A tryptophan on a strand of the target, with a tyrosine and two isoleucines close by, offered a nanobody a broad hydrophobic patch to lie against. The target was a YopX protein domain-containing protein from Chloroflexota, possibly a single domain of it.

Target sequence: MVTQYDEKGKIFTSIITKKPAEVIIYTLLHKITGVVHYRPDNRLIDELNSTNHFLAVTNGKVYDQNNNLLYHSDFITINTSQIIWVIPFDELKQDQVE

Starting nanobody: QVKLQESGGGLVQPGGSLRLSCASSVPISIFAFMGWYRQAPGKQRELVAGIPRSGIAGYADSVKGRFTISRDDAKNTVFLQMNSLTTEDTAVYYCNAFRRKDGELYDYWGQGTQVTVSS

All structures and binding effects here are model predictions, and experiments might show something different. Numbering runs sequentially along each chain, with no antibody scheme applied.

At the start, that tryptophan, W85, met the binder's F33 from CDR1 and G50, P52 and I56 from CDR2. The binder's framework lay against the target's loops, with L47 pairing backbone to backbone with target L28, and R45 hydrogen bonding to target Q65. CDR3 reached the target's I24, K31, Y63, N67 and F89. Each variant was built on the best design so far, the reference, and compared with it.

P52K, in CDR2, made the nanobody far less likely to bind, by the model. The proline had rested against the target's W85, and with lysine no reliable complex emerged. A long, charged side chain was probably a poor substitute for a compact ring beside that aromatic surface.

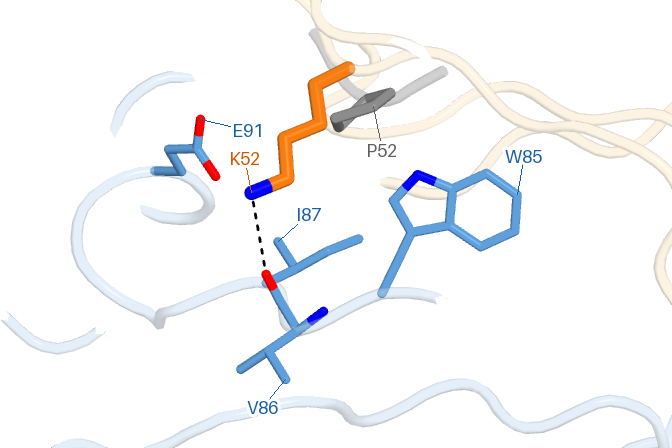
P52K is shown near target W85, V86, I87 and E91, with the old side chain gray, the new one orange and target residues blue. Each close-up shows one of several predicted models, with close polar atoms joined by dashes; the text goes by what most predictions agree on, which may be fewer bonds.

With F33V, in CDR1, predicted affinity rose, and the variant became the reference. Valine touched the same target residues as phenylalanine had: Y26, W85 and I87. The contacts alone therefore did not explain the gain, although a short, branched side chain may have settled more easily against the patch.

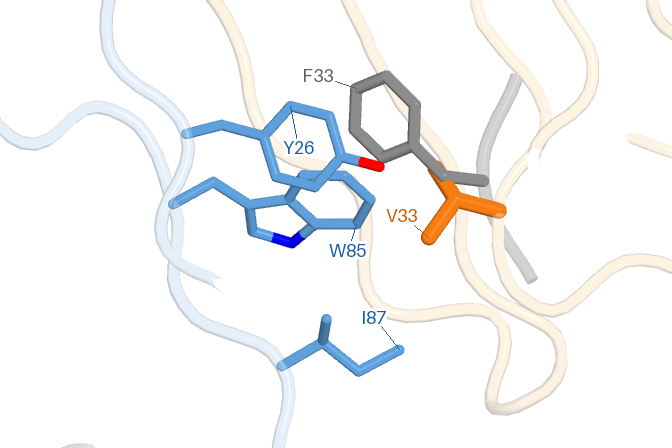
F33V is shown with target Y26, W85 and I87.

V33I and G50V together made the modelled interaction much weaker. Binder V33 had sat on the hydrophobic patch while G50 only grazed the target's W85, and the variant could not be placed with confidence. Both swaps added bulk near the same tryptophan, so crowding was plausible, but neither could be blamed individually.

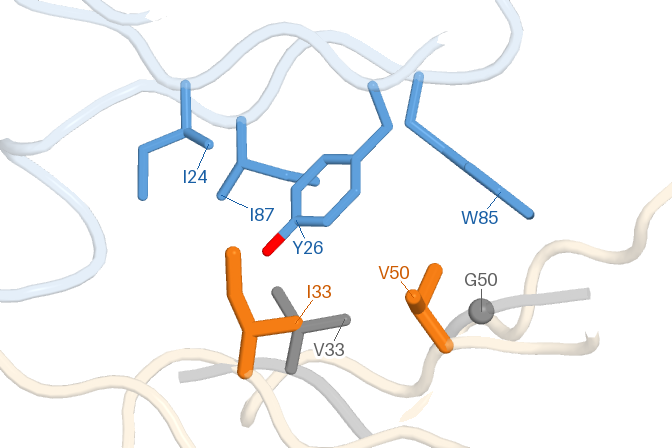
V33I and G50V are shown with target I24, Y26, W85 and I87.

K101R, in CDR3, left predicted affinity essentially unchanged and was not kept. Neither lysine nor arginine held a lasting contact with the target, so exchanging one long, positive side chain for another had little to act on.

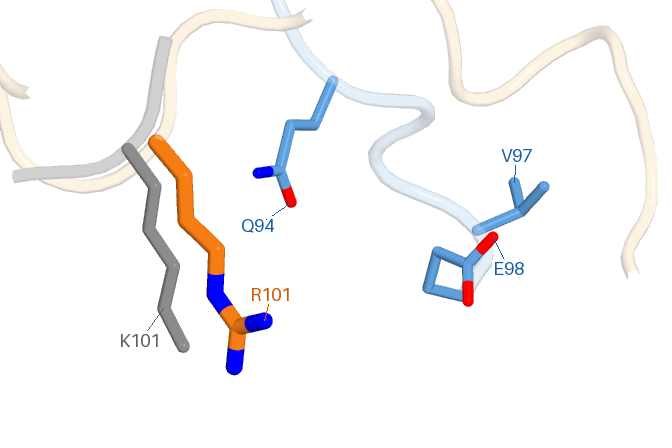
K101R is shown with target Q94, V97 and E98.

The variant carrying V33L and L105T was predicted to bind far more weakly. In the reference, binder V33 met the target's Y26, W85 and I87, while L105 in CDR3 lay against target Y63 and made a backbone hydrogen bond to N67. No convincing pose remained. Separate parts of the interface had changed at once, and either could have been responsible.

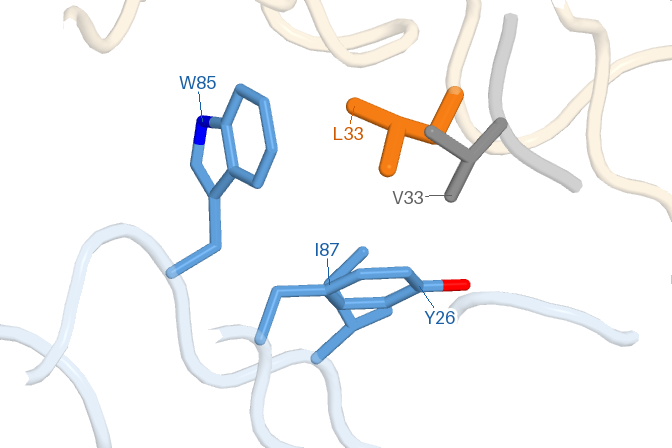
V33L is shown with target Y26, W85 and I87.

Y59F, in CDR2, made no real difference to the modelled interaction, so tyrosine stayed. Both rings merely brushed the target's I84, which suggested that the hydroxyl contributed little to this interface.

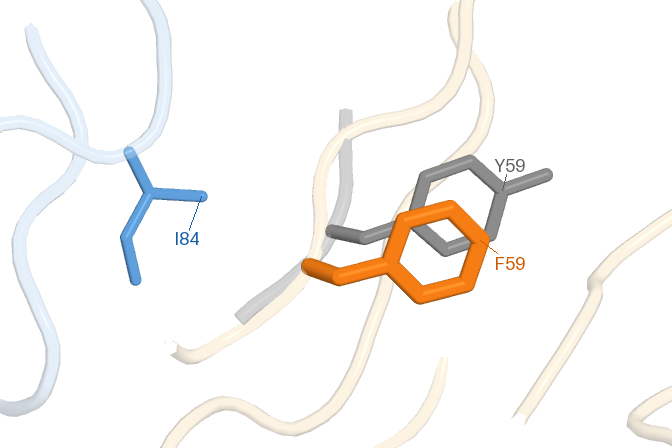
Y59F is shown with target I84.

When P52S was combined with L105I, predicted affinity fell. Serine kept the proline's contact with target I87 but no longer covered W85. Isoleucine packed against target Y63 and N67 without the leucine's backbone hydrogen bond, and binder D107 traded its own hydrogen bond to N67 for simple packing. A new hydrogen bond from binder S54 to target E91 apparently did not compensate. The cost could not be divided between the swaps.

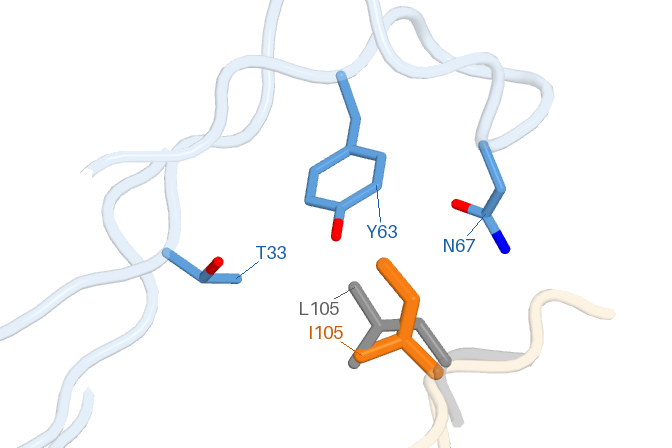
L105I is shown with target T33, Y63 and N67.

K101R paired with D107E left the nanobody much less likely to bind, by the model. Binder K101 had no persistent partner, whereas D107 in CDR3 had formed a salt bridge with target K31 and a hydrogen bond to N67. The variant had no dependable pose. Since K101R alone had been neutral, D107E was the likely cause: glutamate keeps the charge, but its extra methylene may have carried the carboxylate out of position.

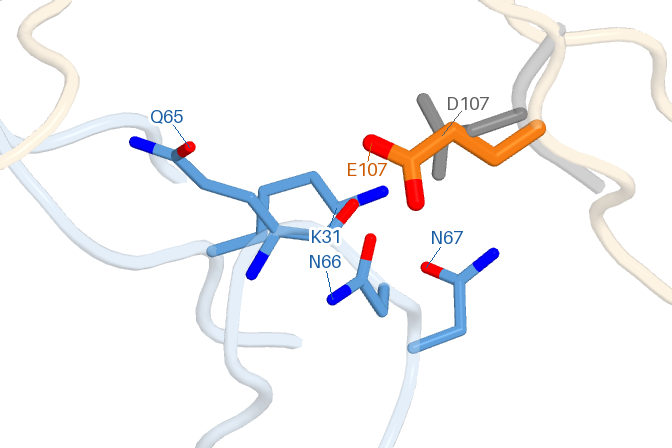
D107E is shown with target K31, Q65, N66 and N67, with the variant laid onto the earlier design's pose.

L105Y weakened the modelled interaction. Tyrosine left the leucine's partners, target Y63 and N67, to hydrogen bond with target E22 and pack against T33 and F89. Elsewhere, binder R45 lost its hydrogen bonds to target Q65, and binder A32 came off target L92. The larger ring seemed to have found new partners at the expense of how the rest of the nanobody sat.

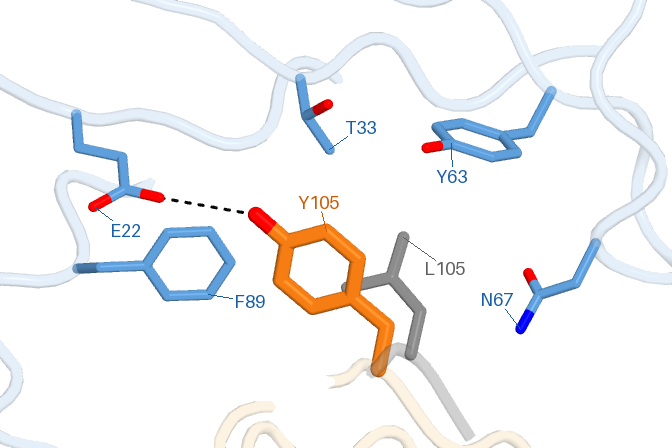
L105Y is shown with target E22, T33, Y63, N67 and F89.

Predicted affinity fell sharply with D107L. Leucine is close to aspartate in shape but can supply neither the salt bridge to target K31 nor the side-chain hydrogen bond to N67, and no trustworthy complex was found. Taken with the glutamate result, this suggested that the position needed both a negative charge and a short reach.

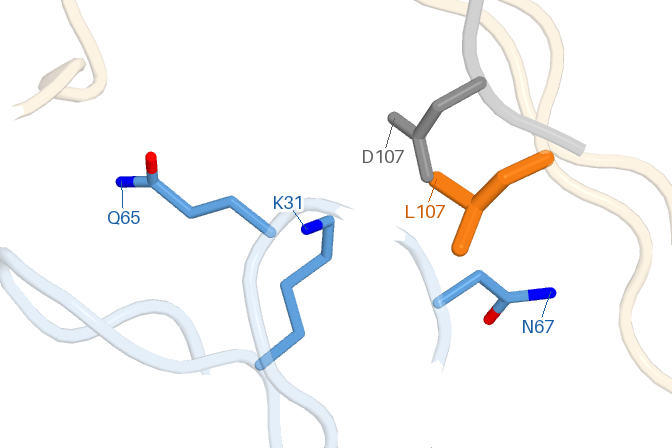
D107L is shown with target K31, Q65 and N67.

The P52T variant was predicted to bind more tightly and took over as the reference. Threonine preserved the proline's packing on target W85 and I87, although binder V33 lost touch with target Y26. No new contact accounted for the improvement. Still, threonine is compact, unlike lysine, and has a methyl group that serine lacks, which may be why it suited this surface.

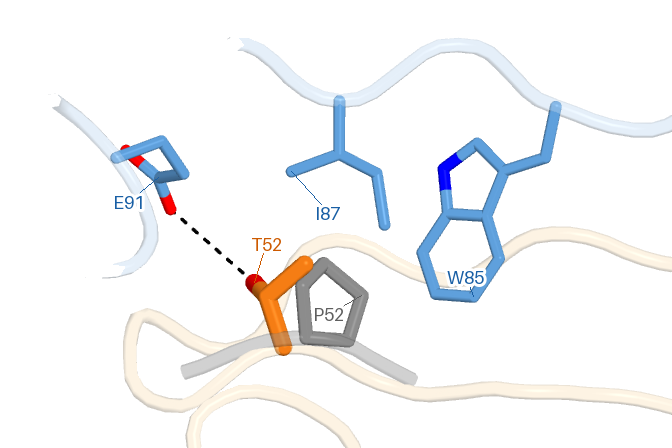
P52T is shown with target W85, I87 and E91.

L105V lowered predicted affinity. The shorter side chain still touched target N67 but no longer reached Y63, and the backbone hydrogen bond to N67 disappeared. Binder D107 picked up some packing against N67, evidently without rescuing the variant.

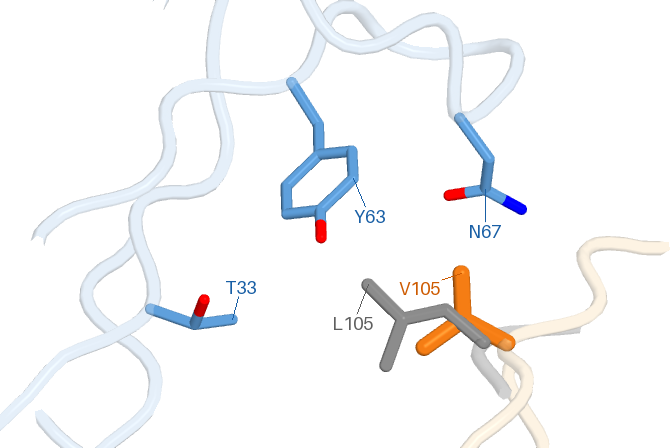
L105V is shown with target T33, Y63 and N67.

With L105P, the modelled interaction stayed about as strong, and leucine was retained. Proline gave up the same Y63 packing and N67 hydrogen bond on the target as valine had, so those losses could not by themselves explain valine's result. Binder W109 regained a contact with target Q65, and proline's ring may have steadied CDR3, either of which could have offset the cost.

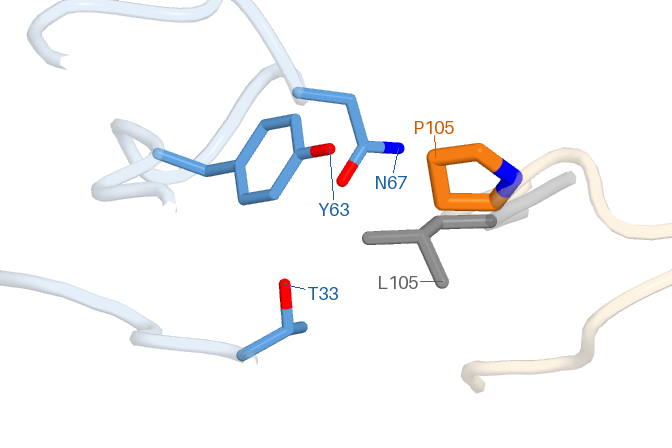
L105P is shown with target T33, Y63 and N67.

A32I and G58V together made binding far less likely, by the model. Binder A32 in CDR1 had packed against L92 on the target's helix, and G58 in CDR2 had just skimmed target W85. Afterwards the nanobody had no well-defined placement. Both swaps put branched side chains where there may have been little room, but their effects could not be separated.

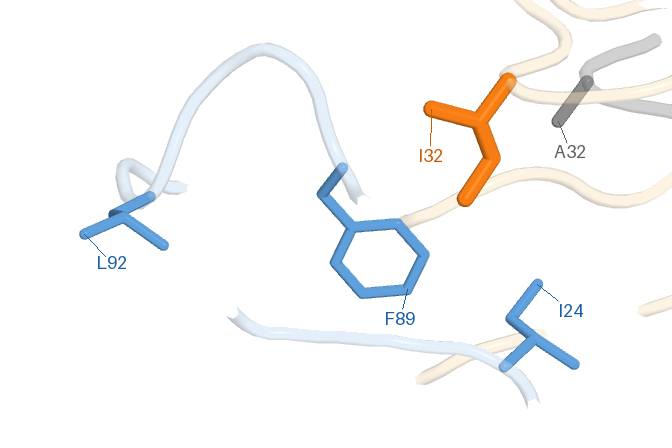
A32I is shown with target I24, F89 and L92.

Predicted affinity held about level with I30T, in CDR1, and the reference stood. Isoleucine had made only glancing contact with target D95, and threonine made nothing consistent, as one might expect at the rim of an interface.

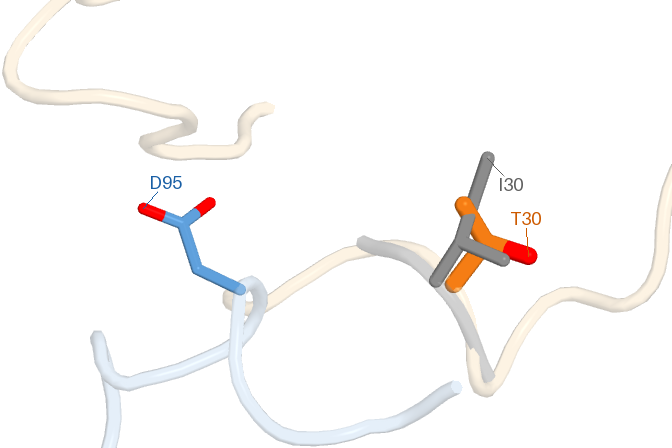
I30T is shown with target D95.

R100Y with K101R strengthened the modelled interaction, and both CDR3 swaps were carried forward. Binder R100 had formed a salt bridge with target E22 and leaned on F89. Tyrosine gave up the salt bridge but packed against both F89 and L92, and binder F98 also reached L92. At binder position 101, a faint contact with target V97 vanished. K101R had been neutral on an earlier reference, so the tyrosine probably supplied the gain by laying an aromatic ring on the helix's hydrophobic face.

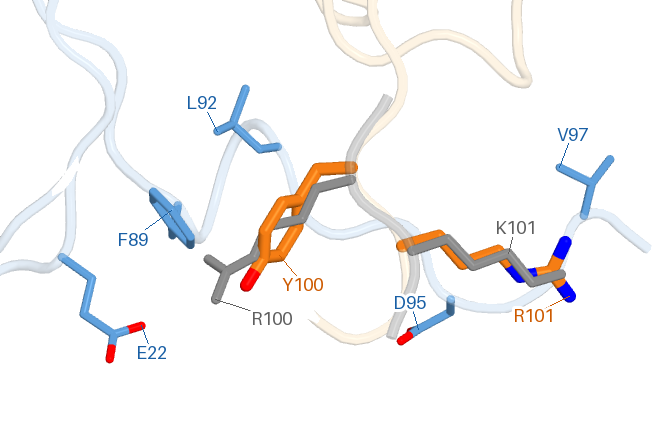
R100Y and K101R are shown with target E22, F89, L92, D95 and V97.

The A32V variant was predicted to bind more weakly. Valine touched target L92 just as alanine had, while binder F98 lost its contact with that leucine. The extra methyl groups gained no new partner and may have held the helix slightly away from the binder.

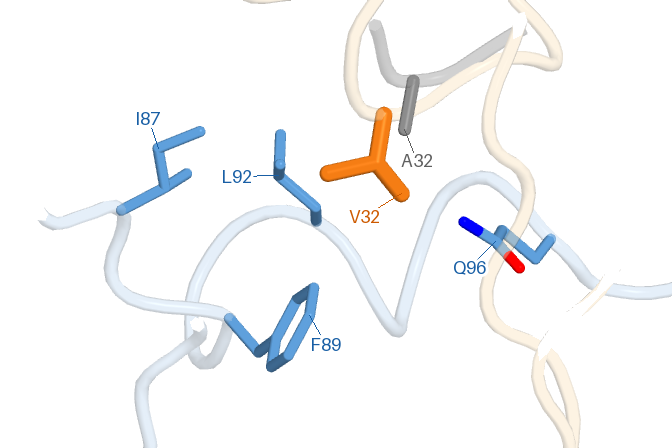
A32V is shown with target I87, F89, L92 and Q96.

A32G raised predicted affinity and gave a new reference. Glycine hardly touched target L92, but binder Y100 now packed against target K93. Binder F98 lost L92 here too, so that contact was unlikely to be what distinguished glycine from valine. Less bulk at this position may have let the helix settle against the tyrosine, a reading consistent with the poorer results for valine and the isoleucine-containing pair.

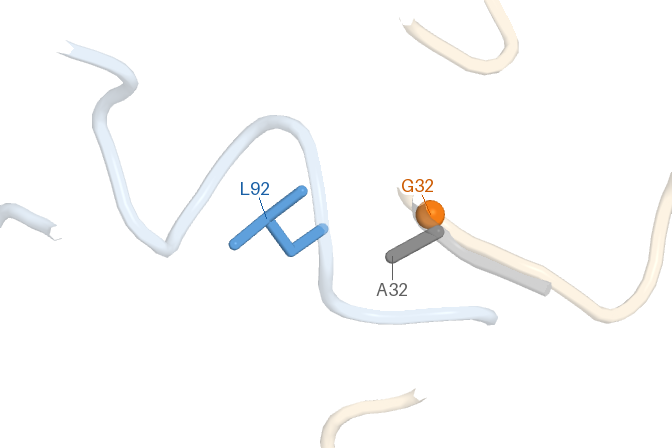
A32G is shown with target L92.

G50R combined with Y59I made the modelled interaction far weaker and was dropped. Binder G50 had only light contact with target W85, as did Y59 with target I84, yet the variant yielded no credible pose. Arginine may have had no room beside the tryptophan, or losing the aromatic ring may have unsettled CDR2; the pair did not distinguish these possibilities.

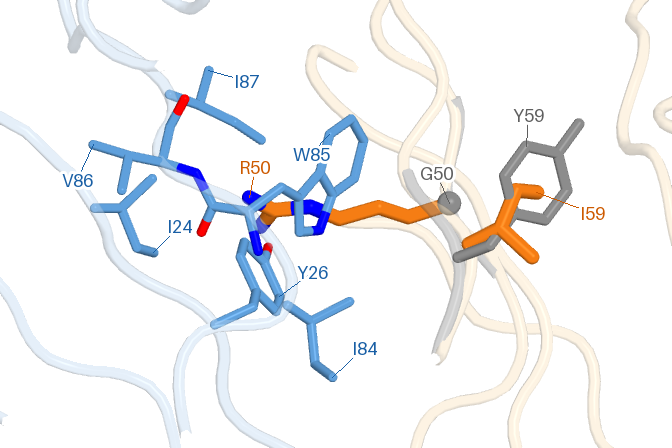
G50R and Y59I are shown with target I24, Y26, I84, W85, V86 and I87, with the variant laid onto the earlier design's pose.

The best design overall carried A32G, F33V, P52T, R100Y and K101R. It was predicted to bind far more tightly than the starting nanobody, although confidence in its modelled interface was only moderate.

Final nanobody: QVKLQESGGGLVQPGGSLRLSCASSVPISIFGVMGWYRQAPGKQRELVAGITRSGIAGYADSVKGRFTISRDDAKNTVFLQMNSLTTEDTAVYYCNAFRYRDGELYDYWGQGTQVTVSS

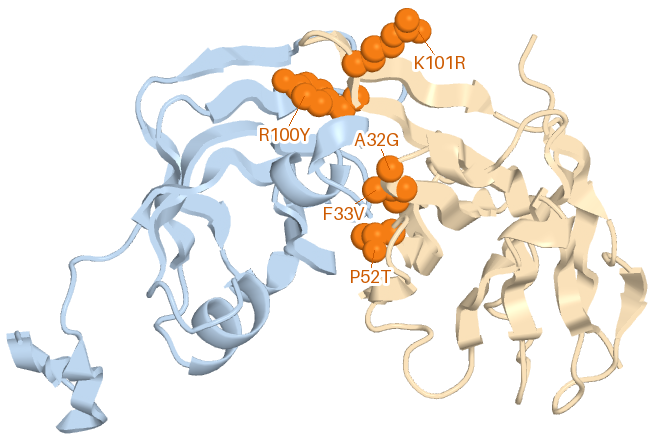
The whole final complex is shown with the target pale blue, the binder pale orange and the side chains that differ from the start as orange spheres.

Against this target, the predictions favored compact side chains over the W85 and I87 patch, namely valine at binder position 33 and threonine at 52. Beside the target's helix they favored glycine at 32 and, probably, an aromatic ring at 100, where tyrosine met target F89 and K93. At 107 they favored aspartate, paired with target K31 and N67. Leucine at 105 served against target Y63 and N67, with proline a comparable alternative.

The final model also rested on binder residues that were never swapped: Y37 and R45 on target Q65, Q44 on L29, E46 and L47 around L28, F98 on I24, and R99 hydrogen bonded to Q94. The substitutions tried at binder positions 30, 59 and 101 mattered little when made alone. The predictions argued against lysine at 52, added bulk at 32, tyrosine or valine at 105, and lengthening or neutralizing D107. Larger residues at G50 and G58, and isoleucine or leucine at 33, also called for caution, though they appeared only in paired swaps.